The target was a DUF2383 domain-containing protein from Emticicia, shown here as a chain that may be one domain of the full protein.

Target sequence: MQNNSKDILRELVSIFKINLSRARVYEKLLGMTANHDLNSHFQEQLNDSNRMVKELELIFNEAIEDSEKKVLFEDLQLSQPQFYFGMAQNSDNIPTIVISCKFGDEYLKGKYQKAMQFFDFRYFPKLKNIMNKYVSNIHHMMQVLEITFSDNKLLPS

Starting nanobody, numbered sequentially along the chain as is the target: EVQLQASGGGLVQPGGSLRLSCAASGIEINYFRWSWYRQAPGKQREVVATININGTTRYQDSVEGRFTISRDMAKNTVYLQMNSLKPEDTAVYFCNAFNVFNKGPDYWGQGTQVTVSS

A model of the two together, with the target as the first chain:
């Protein structure tokens, strides 16, 4: 058993699952507000998650045998960000959705940053560029959400 | 600079054994799917054994049970243990590394000749 290779695949599957859940939430948010600037940010985040999902599917098709998919993708325990994006998906309360997105996105940003430190990106040059871009985009989205929905200034508004 | 050095071929009698080696430099073998291919004179190159990055192996039907692909991370080397050799196994054998995370490119070793004859 190759612990390093298996750890890489497990991390990519985790990122994939998070981005599936995340995409559904940002798509839902697009339908809930008429604010053009905010929707531009939501669209960027949706596009980023969909792009990451697509790129990871390409890797999985090469790297994972059909007989192994069940073991790698069926995790009995939801990760923290999947839990938060699940809460957001099941809510119609915009402040709840936004708070849940903040927590999920903070965790996802951390996972990208950890992957960029851990992985040998000589073998993933495209993925490194994508992760760098998405960390920056997540950071900006979190700032937008924090300003727009701060509990001391903006939540009732 | 990537180099794959295939070695271990030779002349052997039917029923004999050989161990092929593919020593890699310039890459870490755990990031690649590894395969051994063979090509007999006048025939197309065919895959005989594959080991994926998670360690899962696959074999051509004609060699399953007789050939074993393996890797040694400490030596950065991939092996093909070939037992119960038959004249039909006579071919030039090539190791191949495929970067599954970037969908290529492939790296190829130079061939090593395996000849099985009485």
């Amino acid at each position: 058993m190759q612990n390093n290779s298996k750890d890489i695949l497990r991390e990519l599957v985790s990122i994939f699952k998070i981005n599936l859940s995340r995409a559904r939430v940002y798509e839902k948010l697009l339908g809930m507000t008429a604010n053009h600037d905010l929707n531009s940010h939501f669209q960027e985040q949706l596009n980023d998650s969909n792009r990451m999902v697509k790129e990871l599917e390409l890797i999985f098709n090469e790297a994972i045998e059909d007989s192994e998919k069940k073991v790698l993708f069926e995790d009995l325990q939801l990760s923290q960000p999947q839990f938060y994006f699940g809460m957001a998906q099941n809510s119609d309360n915009i402040p709840t959705i936004v708070i849940s997105c903040k927590f999920g996105d903070e965790y996802l940003k951390g996972k990208y940053q950890k992957a960029m430190q851990f992985f040998d990106f000589r073998y993933f040059p495209k993925l490194k560029n994508i992760m760098n871009k998405y960390v920056s985009n997540i950071h900006h989205m979190m700032q937008v959400l924090e300003i727009t929905f701060s509990d001391n200034k903006l939540l009732p508004s | 600079e990537v180099q794959l050095q295939a070695s271990g071929g030779g002349l052997v009698q039917p029923g004999g054994s050989l161990r092929l080696s593919c020593a890699a430099s310039g890459i870490e073998i755990n990031y690649f799917r590894w395969s051994w291919y063979r090509q007999a004179p006048g025939k197309q190159r065919e895959v005989v054994a594959t080991i994926n990055i998670n360690g899962t192996t696959r074999y051509q039907d004609s060699v399953e049970g007789r050939f074993t692909i393996s890797r040694d991370m400490a030596k950065n080397t991939v092996y093909l243990q070939m037992n119960s050799l038959k004249p039909e196994d006579t071919a030039v054998y090539f190791c191949n590394a495929f970067n599954v995370f970037n969908k290529g490119p492939d790296y190829w070793g130079q061939g090593t000749q395996v000849t099985v004859s009485s």

The structures were modelled, and whether a change raised, lowered or preserved binding was likewise judged by computation, not by measurement.

The first variant carried tryptophan in place of Phe101, in the third binding loop (CDR3) of the nanobody. The starting design served as the template, the name used throughout for the best design so far. It had no reliably modelled placement on the target, so no contacts could be assigned to Phe101. The binding outlook for this mutation was likely positive, and the variant became the new template. In its model, Trp101 lay against target residues Ser5, Ile8, Leu9, Leu12, Ile59 and Phe124, a largely greasy surface formed mostly by helices. The larger aromatic side chain probably suited that surface by covering more of it.

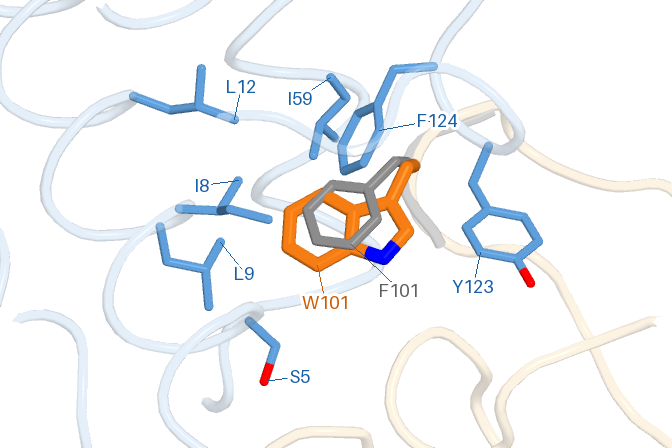
Tryptophan in place of Phe101, with the old side chain in gray, the new one in orange and target residues, including Ile8, Leu9, Leu12, Ile59 and Phe124, in blue. Only one of the repeated predictions is pictured each time, with dashes for its possible hydrogen bonds; some don't hold up in repeat predictions, and the text doesn't count them.

The next variant combined two mutations: lysine in place of Arg33 in CDR1 and valine in place of Ile53 in CDR2. In the template, the side chain of Arg33 formed a salt bridge with target Glu62 and a hydrogen bond to that residue's backbone, while Ile53 rested on target Ala63. Toward the target, the double variant was predicted to be the stronger binder, and both mutations were carried forward. Lys33 kept the salt bridge with Glu62 but not the hydrogen bond, and Val53 touched Ser5 as well as Ala63. Elsewhere, Asn54 of the binder lost its packing against target Glu68. The smaller valine may have fitted more closely beside the small residues Ser5 and Ala63, but the two mutations were not separated, so neither can be credited with the gain.

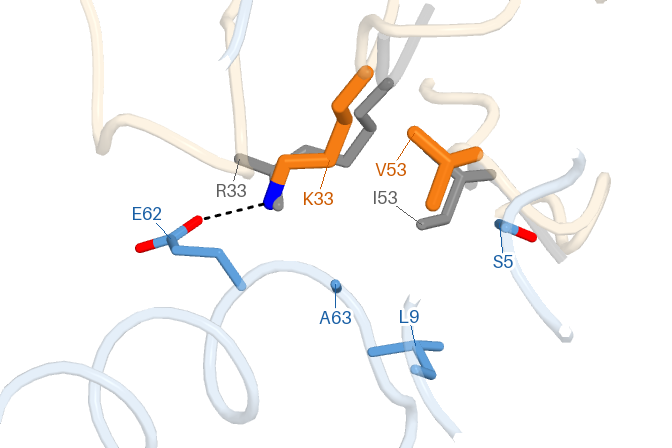
Lysine in place of Arg33 and valine in place of Ile53, drawn with target residues Ser5, Leu9, Glu62 and Ala63.

Two mutations were again made together: arginine in place of Asn52 in CDR2 and glutamic acid in place of Asn99 in CDR3. The side chain of Asn52 had hydrogen-bonded to the backbone of target Glu62 and to Glu65, and that of Asn99 to the backbone of target Tyr123. As long as both mutations were included, the binder was expected to underperform the template by a wide margin, and the template stayed as it was. The variant had no dependable modelled placement, so its new contacts could not be read. The longer, charged side chains may have been unable to keep the hydrogen bonds made by the compact asparagines, though the share of each mutation is unknown.

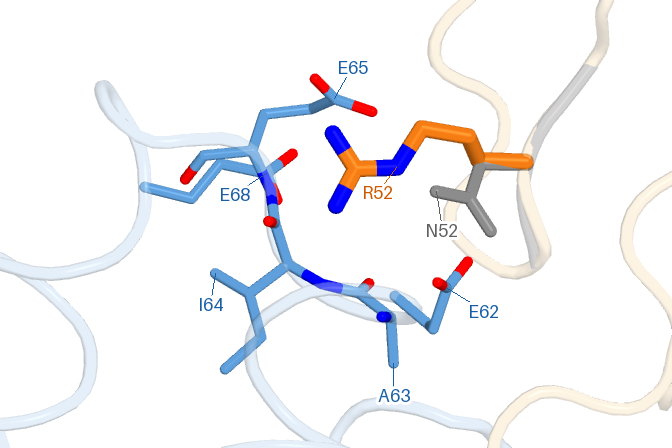
Arginine in place of Asn52, laid onto the earlier design's pose, with target residues Glu62, Ala63, Ile64, Glu65 and Glu68.

Glutamic acid in place of Asn30, in CDR1, was tried next. Asn30 had made only marginal contact with target Asn3. By prediction, the mutation was classed as strongly affinity-reducing, and it was not kept. No trustworthy placement was modelled for Glu30. With so little contact to lose at this position, the contacts do not explain the size of the drop.

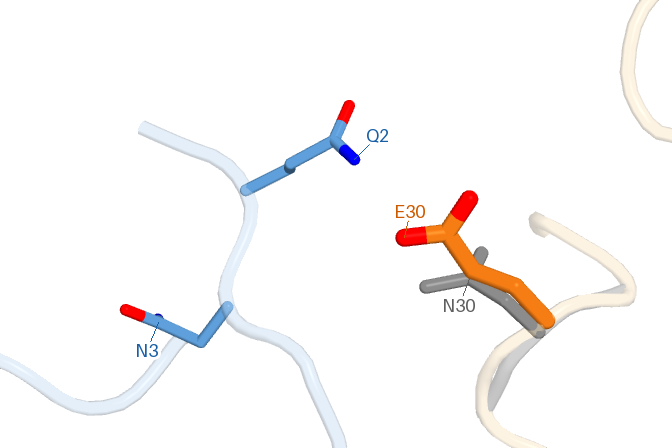
Glutamic acid in place of Asn30, laid onto the earlier design's pose, with target residues Gln2 and Asn3.

Another CDR1 variant had glutamine in place of Ile27, whose side chain had rested against target Tyr123. The variant was predicted to bind much less strongly than the template, which was therefore retained. Its position on the target could not be modelled with confidence. A likely reason is that glutamine put a polar group where a greasy side chain had met an aromatic one.

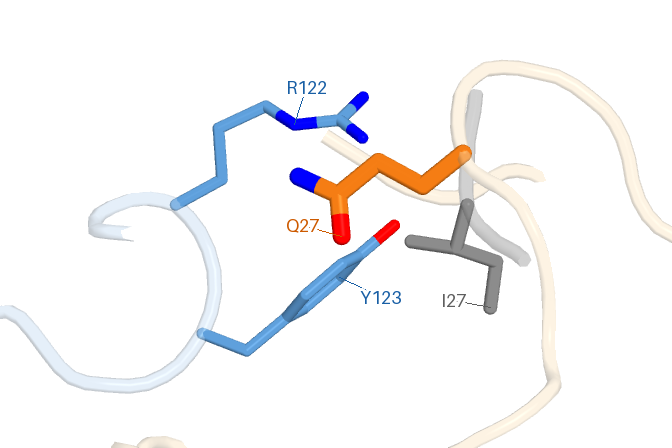
Glutamine in place of Ile27, laid onto the earlier design's pose, with target residues Arg122 and Tyr123.

In CDR3, isoleucine was placed at position 103 in place of Lys103, which had packed against target Leu58. Set against the template, this variant was predicted to outperform it, and Ile103 was carried forward. The new side chain still met Leu58 and also touched Glu62. Isoleucine probably suited the greasy Leu58 better than lysine did, since it brought no charge to that contact.

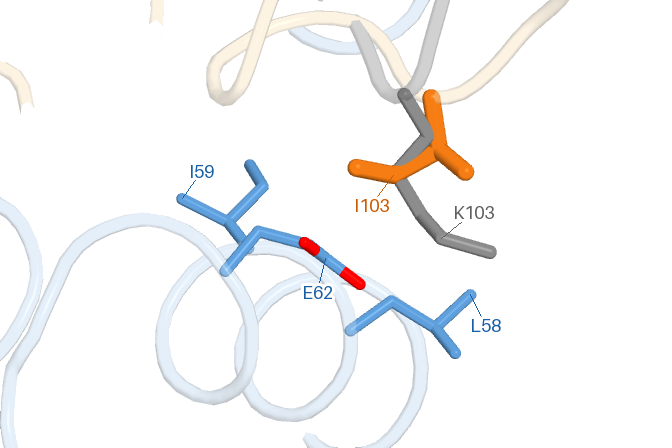
Isoleucine in place of Lys103, with target residues Leu58, Ile59 and Glu62.

The following variant had leucine in place of Tyr31 in CDR1. Tyr31 had lain against target Asp120, Tyr123 and Phe124, in and beside a loop. The binding outlook was strongly negative by prediction, and the template was unchanged. No reliable placement was obtained for Leu31. The shorter leucine side chain may not have reached across the surface that tyrosine had covered.

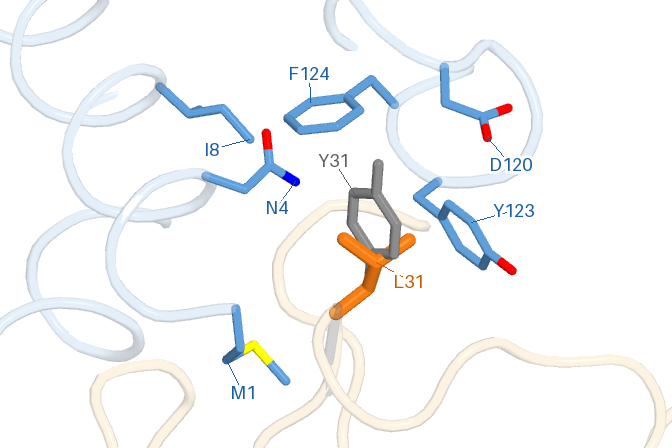
Leucine in place of Tyr31, laid onto the earlier design's pose, with target residues including Ile8, Asp120, Tyr123 and Phe124.

Glutamic acid in place of Asn30 was then tested a second time, now in the template containing Ile103. Here Asn30 had no steady contact with the target. Toward the target, the variant was predicted to be much the weaker binder, and it was set aside. Again the model gave no dependable placement, and the contacts offer no explanation.

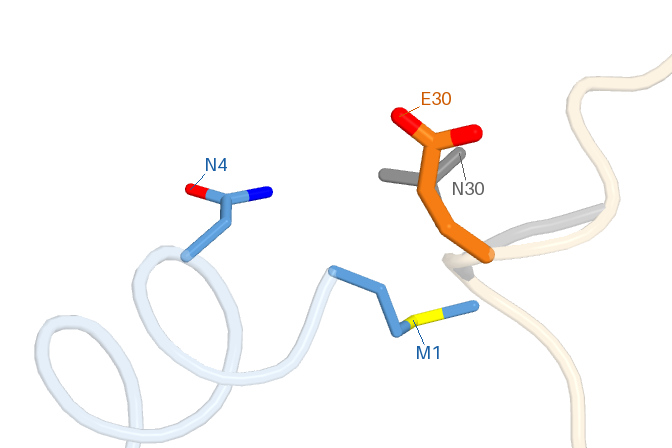
Glutamic acid in place of Asn30, laid onto the earlier design's pose, with target residues Met1 and Asn4.

Position 31 was revisited with tryptophan in place of Tyr31, which still packed against target Asp120, Tyr123 and Phe124. With this mutation included, the binder was expected to track the template closely, and the template was kept. Trp31 held all three contacts and added Ile8. One large aromatic side chain had replaced another, which probably explains why little changed.

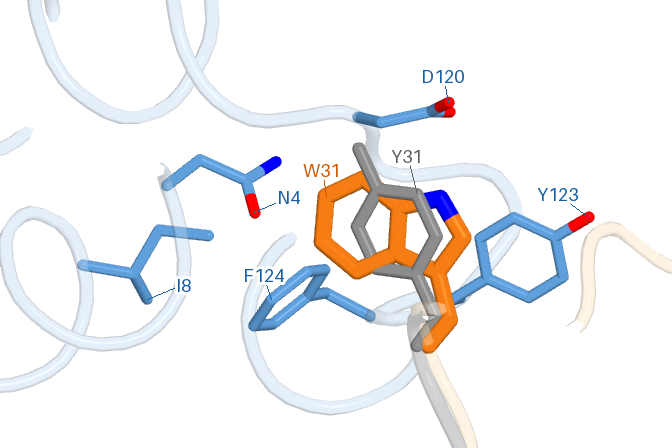
Tryptophan in place of Tyr31, with target residues Asn4, Ile8, Asp120, Tyr123 and Phe124.

Asparagine in place of Phe98 changed a CDR3 residue that had packed against target Glu62. The mutation was classed as affinity-reducing by prediction, and Phe98 was retained. Asn98 formed a hydrogen bond with Glu62 instead. That polar contact apparently did not make up for the bulk lost with the phenylalanine ring.

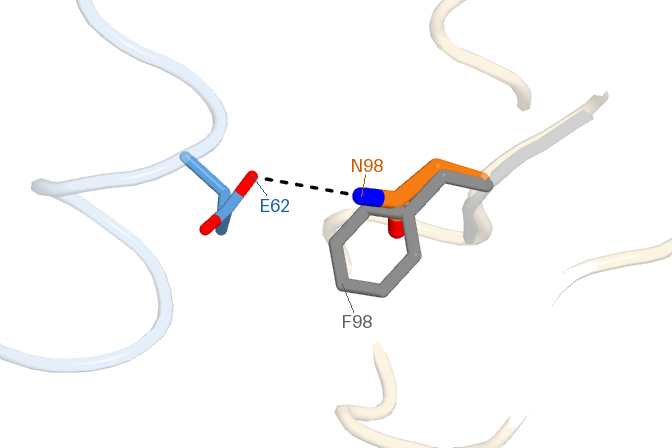
Asparagine in place of Phe98, with target residue Glu62.

A further variant had tyrosine in place of Asn30, which still lacked a steady contact with the target. It was predicted to bind far less strongly than the template, and it was not carried forward. Tyr30 made no steady contact either, yet the whole binder shifted on the target. The bulkier side chain may have been hard to accommodate in the original arrangement, but direct contacts at this position do not show why.

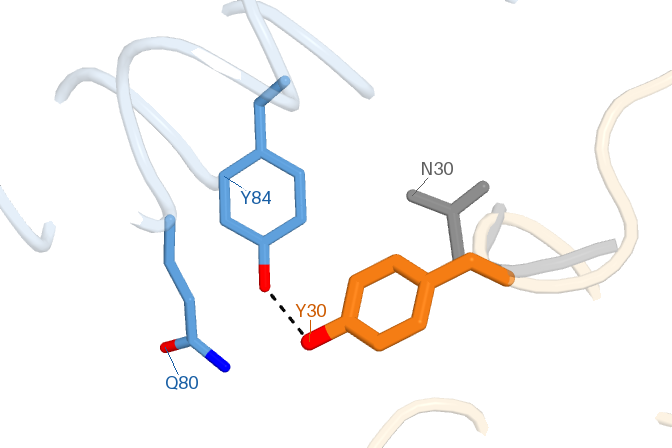
Tyrosine in place of Asn30, with the old binder laid onto the new pose and target residues Gln80 and Tyr84 drawn.

Leucine was next introduced in place of Asn54 in CDR2. Asn54 had packed against target Glu68 and hydrogen-bonded to it. Judged against the template, this variant was predicted to outperform it, and Leu54 was carried forward. Leu54 packed against Lys6, Leu9, Ile64 and Glu68. Around it, the side chain of Asn52 gave up its hydrogen bonds to Glu65 and the Glu62 backbone for one to Glu68, Thr56 exchanged packing on Glu65 for a hydrogen bond to Glu68, and Ile103 also reached Ile59. The gain probably came from the greasy contact with Leu9 and Ile64, which asparagine had not made.

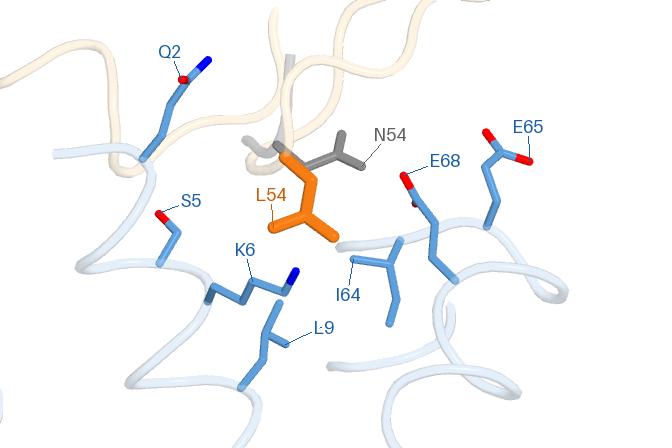
Leucine in place of Asn54, with target residues including Lys6, Leu9, Ile64, Glu65 and Glu68.

Methionine in place of Tyr31 was then examined. In the current template, Tyr31 packed against target Tyr123 and Phe124. The binding outlook was likely neutral, and Tyr31 stayed. Met31 kept both contacts and added Asn3 and Ile8. Its long, flexible, greasy side chain probably covered much the same surface without an aromatic ring.

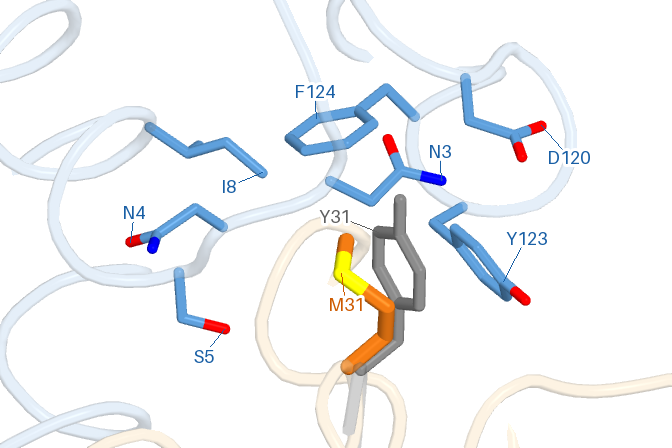
Methionine in place of Tyr31, with target residues including Asn3, Ile8, Asp120, Tyr123 and Phe124.

At position 27, leucine was placed in place of Ile27, which packed against target Tyr123. Toward the target, the variant was predicted to be neither stronger nor weaker, and the template was kept. Leu27 made only slight contact with Tyr123. The two side chains are similar in size and equally greasy, which may be why the swap was tolerated.

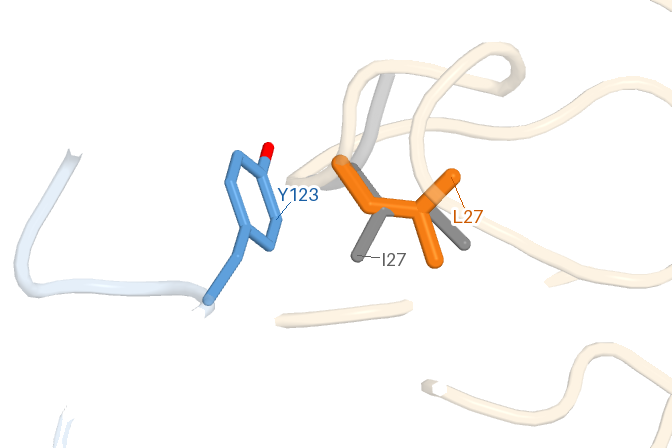
Leucine in place of Ile27, with target residue Tyr123.

Aspartic acid in place of Gly55, in CDR2, altered a residue with no steady contact with the target. With Asp55 included, the binder was expected to keep pace with the template, without a gain, so Gly55 was retained. Asp55 made only a glancing contact with Asn3, in keeping with its small predicted effect.

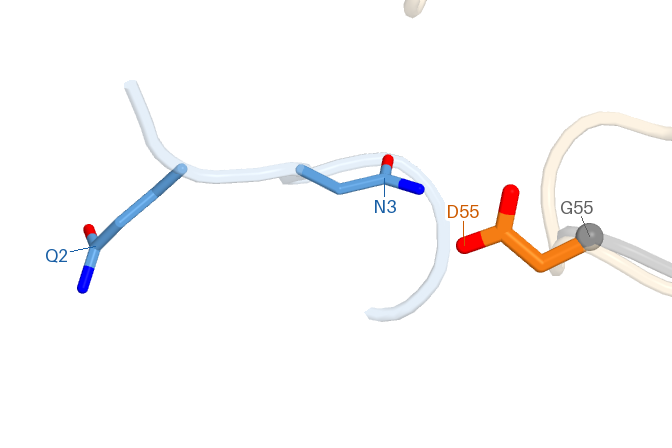
Aspartic acid in place of Gly55, with target residues Gln2 and Asn3.

The best design overall was therefore the variant that introduced Leu54, which also carried Trp101, Lys33, Val53 and Ile103. It was predicted to bind far better than the starting design, and its interface was modelled with confidence.

Final nanobody: EVQLQASGGGLVQPGGSLRLSCAASGIEINYFKWSWYRQAPGKQREVVATINVLGTTRYQDSVEGRFTISRDMAKNTVYLQMNSLKPEDTAVYFCNAFNVWNIGPDYWGQGTQVTVSS

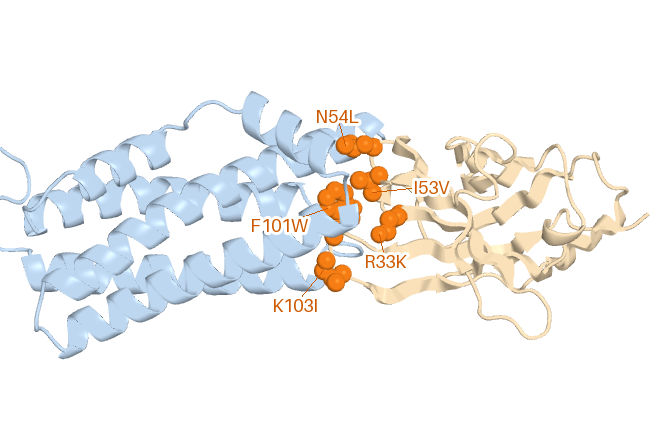
The whole final complex, with the target in pale blue, the binder in pale orange and the side chains that differ from the start as orange spheres.

For this target, the predictions favor a greasy core edged with polar and charged contacts. Position 101 carried the broadest contact and favored tryptophan over phenylalanine, against Ile8, Leu9, Leu12, Ile59 and Phe124. Greasy side chains were also favored at position 54, near Leu9 and Ile64, and at position 103, over Leu58 and Ile59. Position 98 favored phenylalanine over asparagine. Near target Tyr123, position 27 accepted isoleucine or leucine but not glutamine, and position 31 accepted tyrosine, tryptophan or methionine, all long side chains, but not leucine.

Acidic residues Glu62, Glu65 and Glu68 lined the same target surface. In the final model, Lys33 paired with Glu62 and Arg58 with Glu65, while Asn52 and Thr56 hydrogen-bonded to Glu68. Lysine at 33 and valine at 53 were favored only as a pair, so their separate value remains open. Asparagines at 52 and 99 are best left in place together, because replacing both was predicted to be costly, though which loss mattered more is unknown. Arg58 and Glu28, which paired with target Arg122, were never varied, so their importance is inferred from contacts alone. Position 30 is best left as asparagine: glutamic acid and tyrosine were both predicted to be harmful there, for reasons the contacts do not reveal. Position 55 tolerated aspartic acid but offered no predicted gain.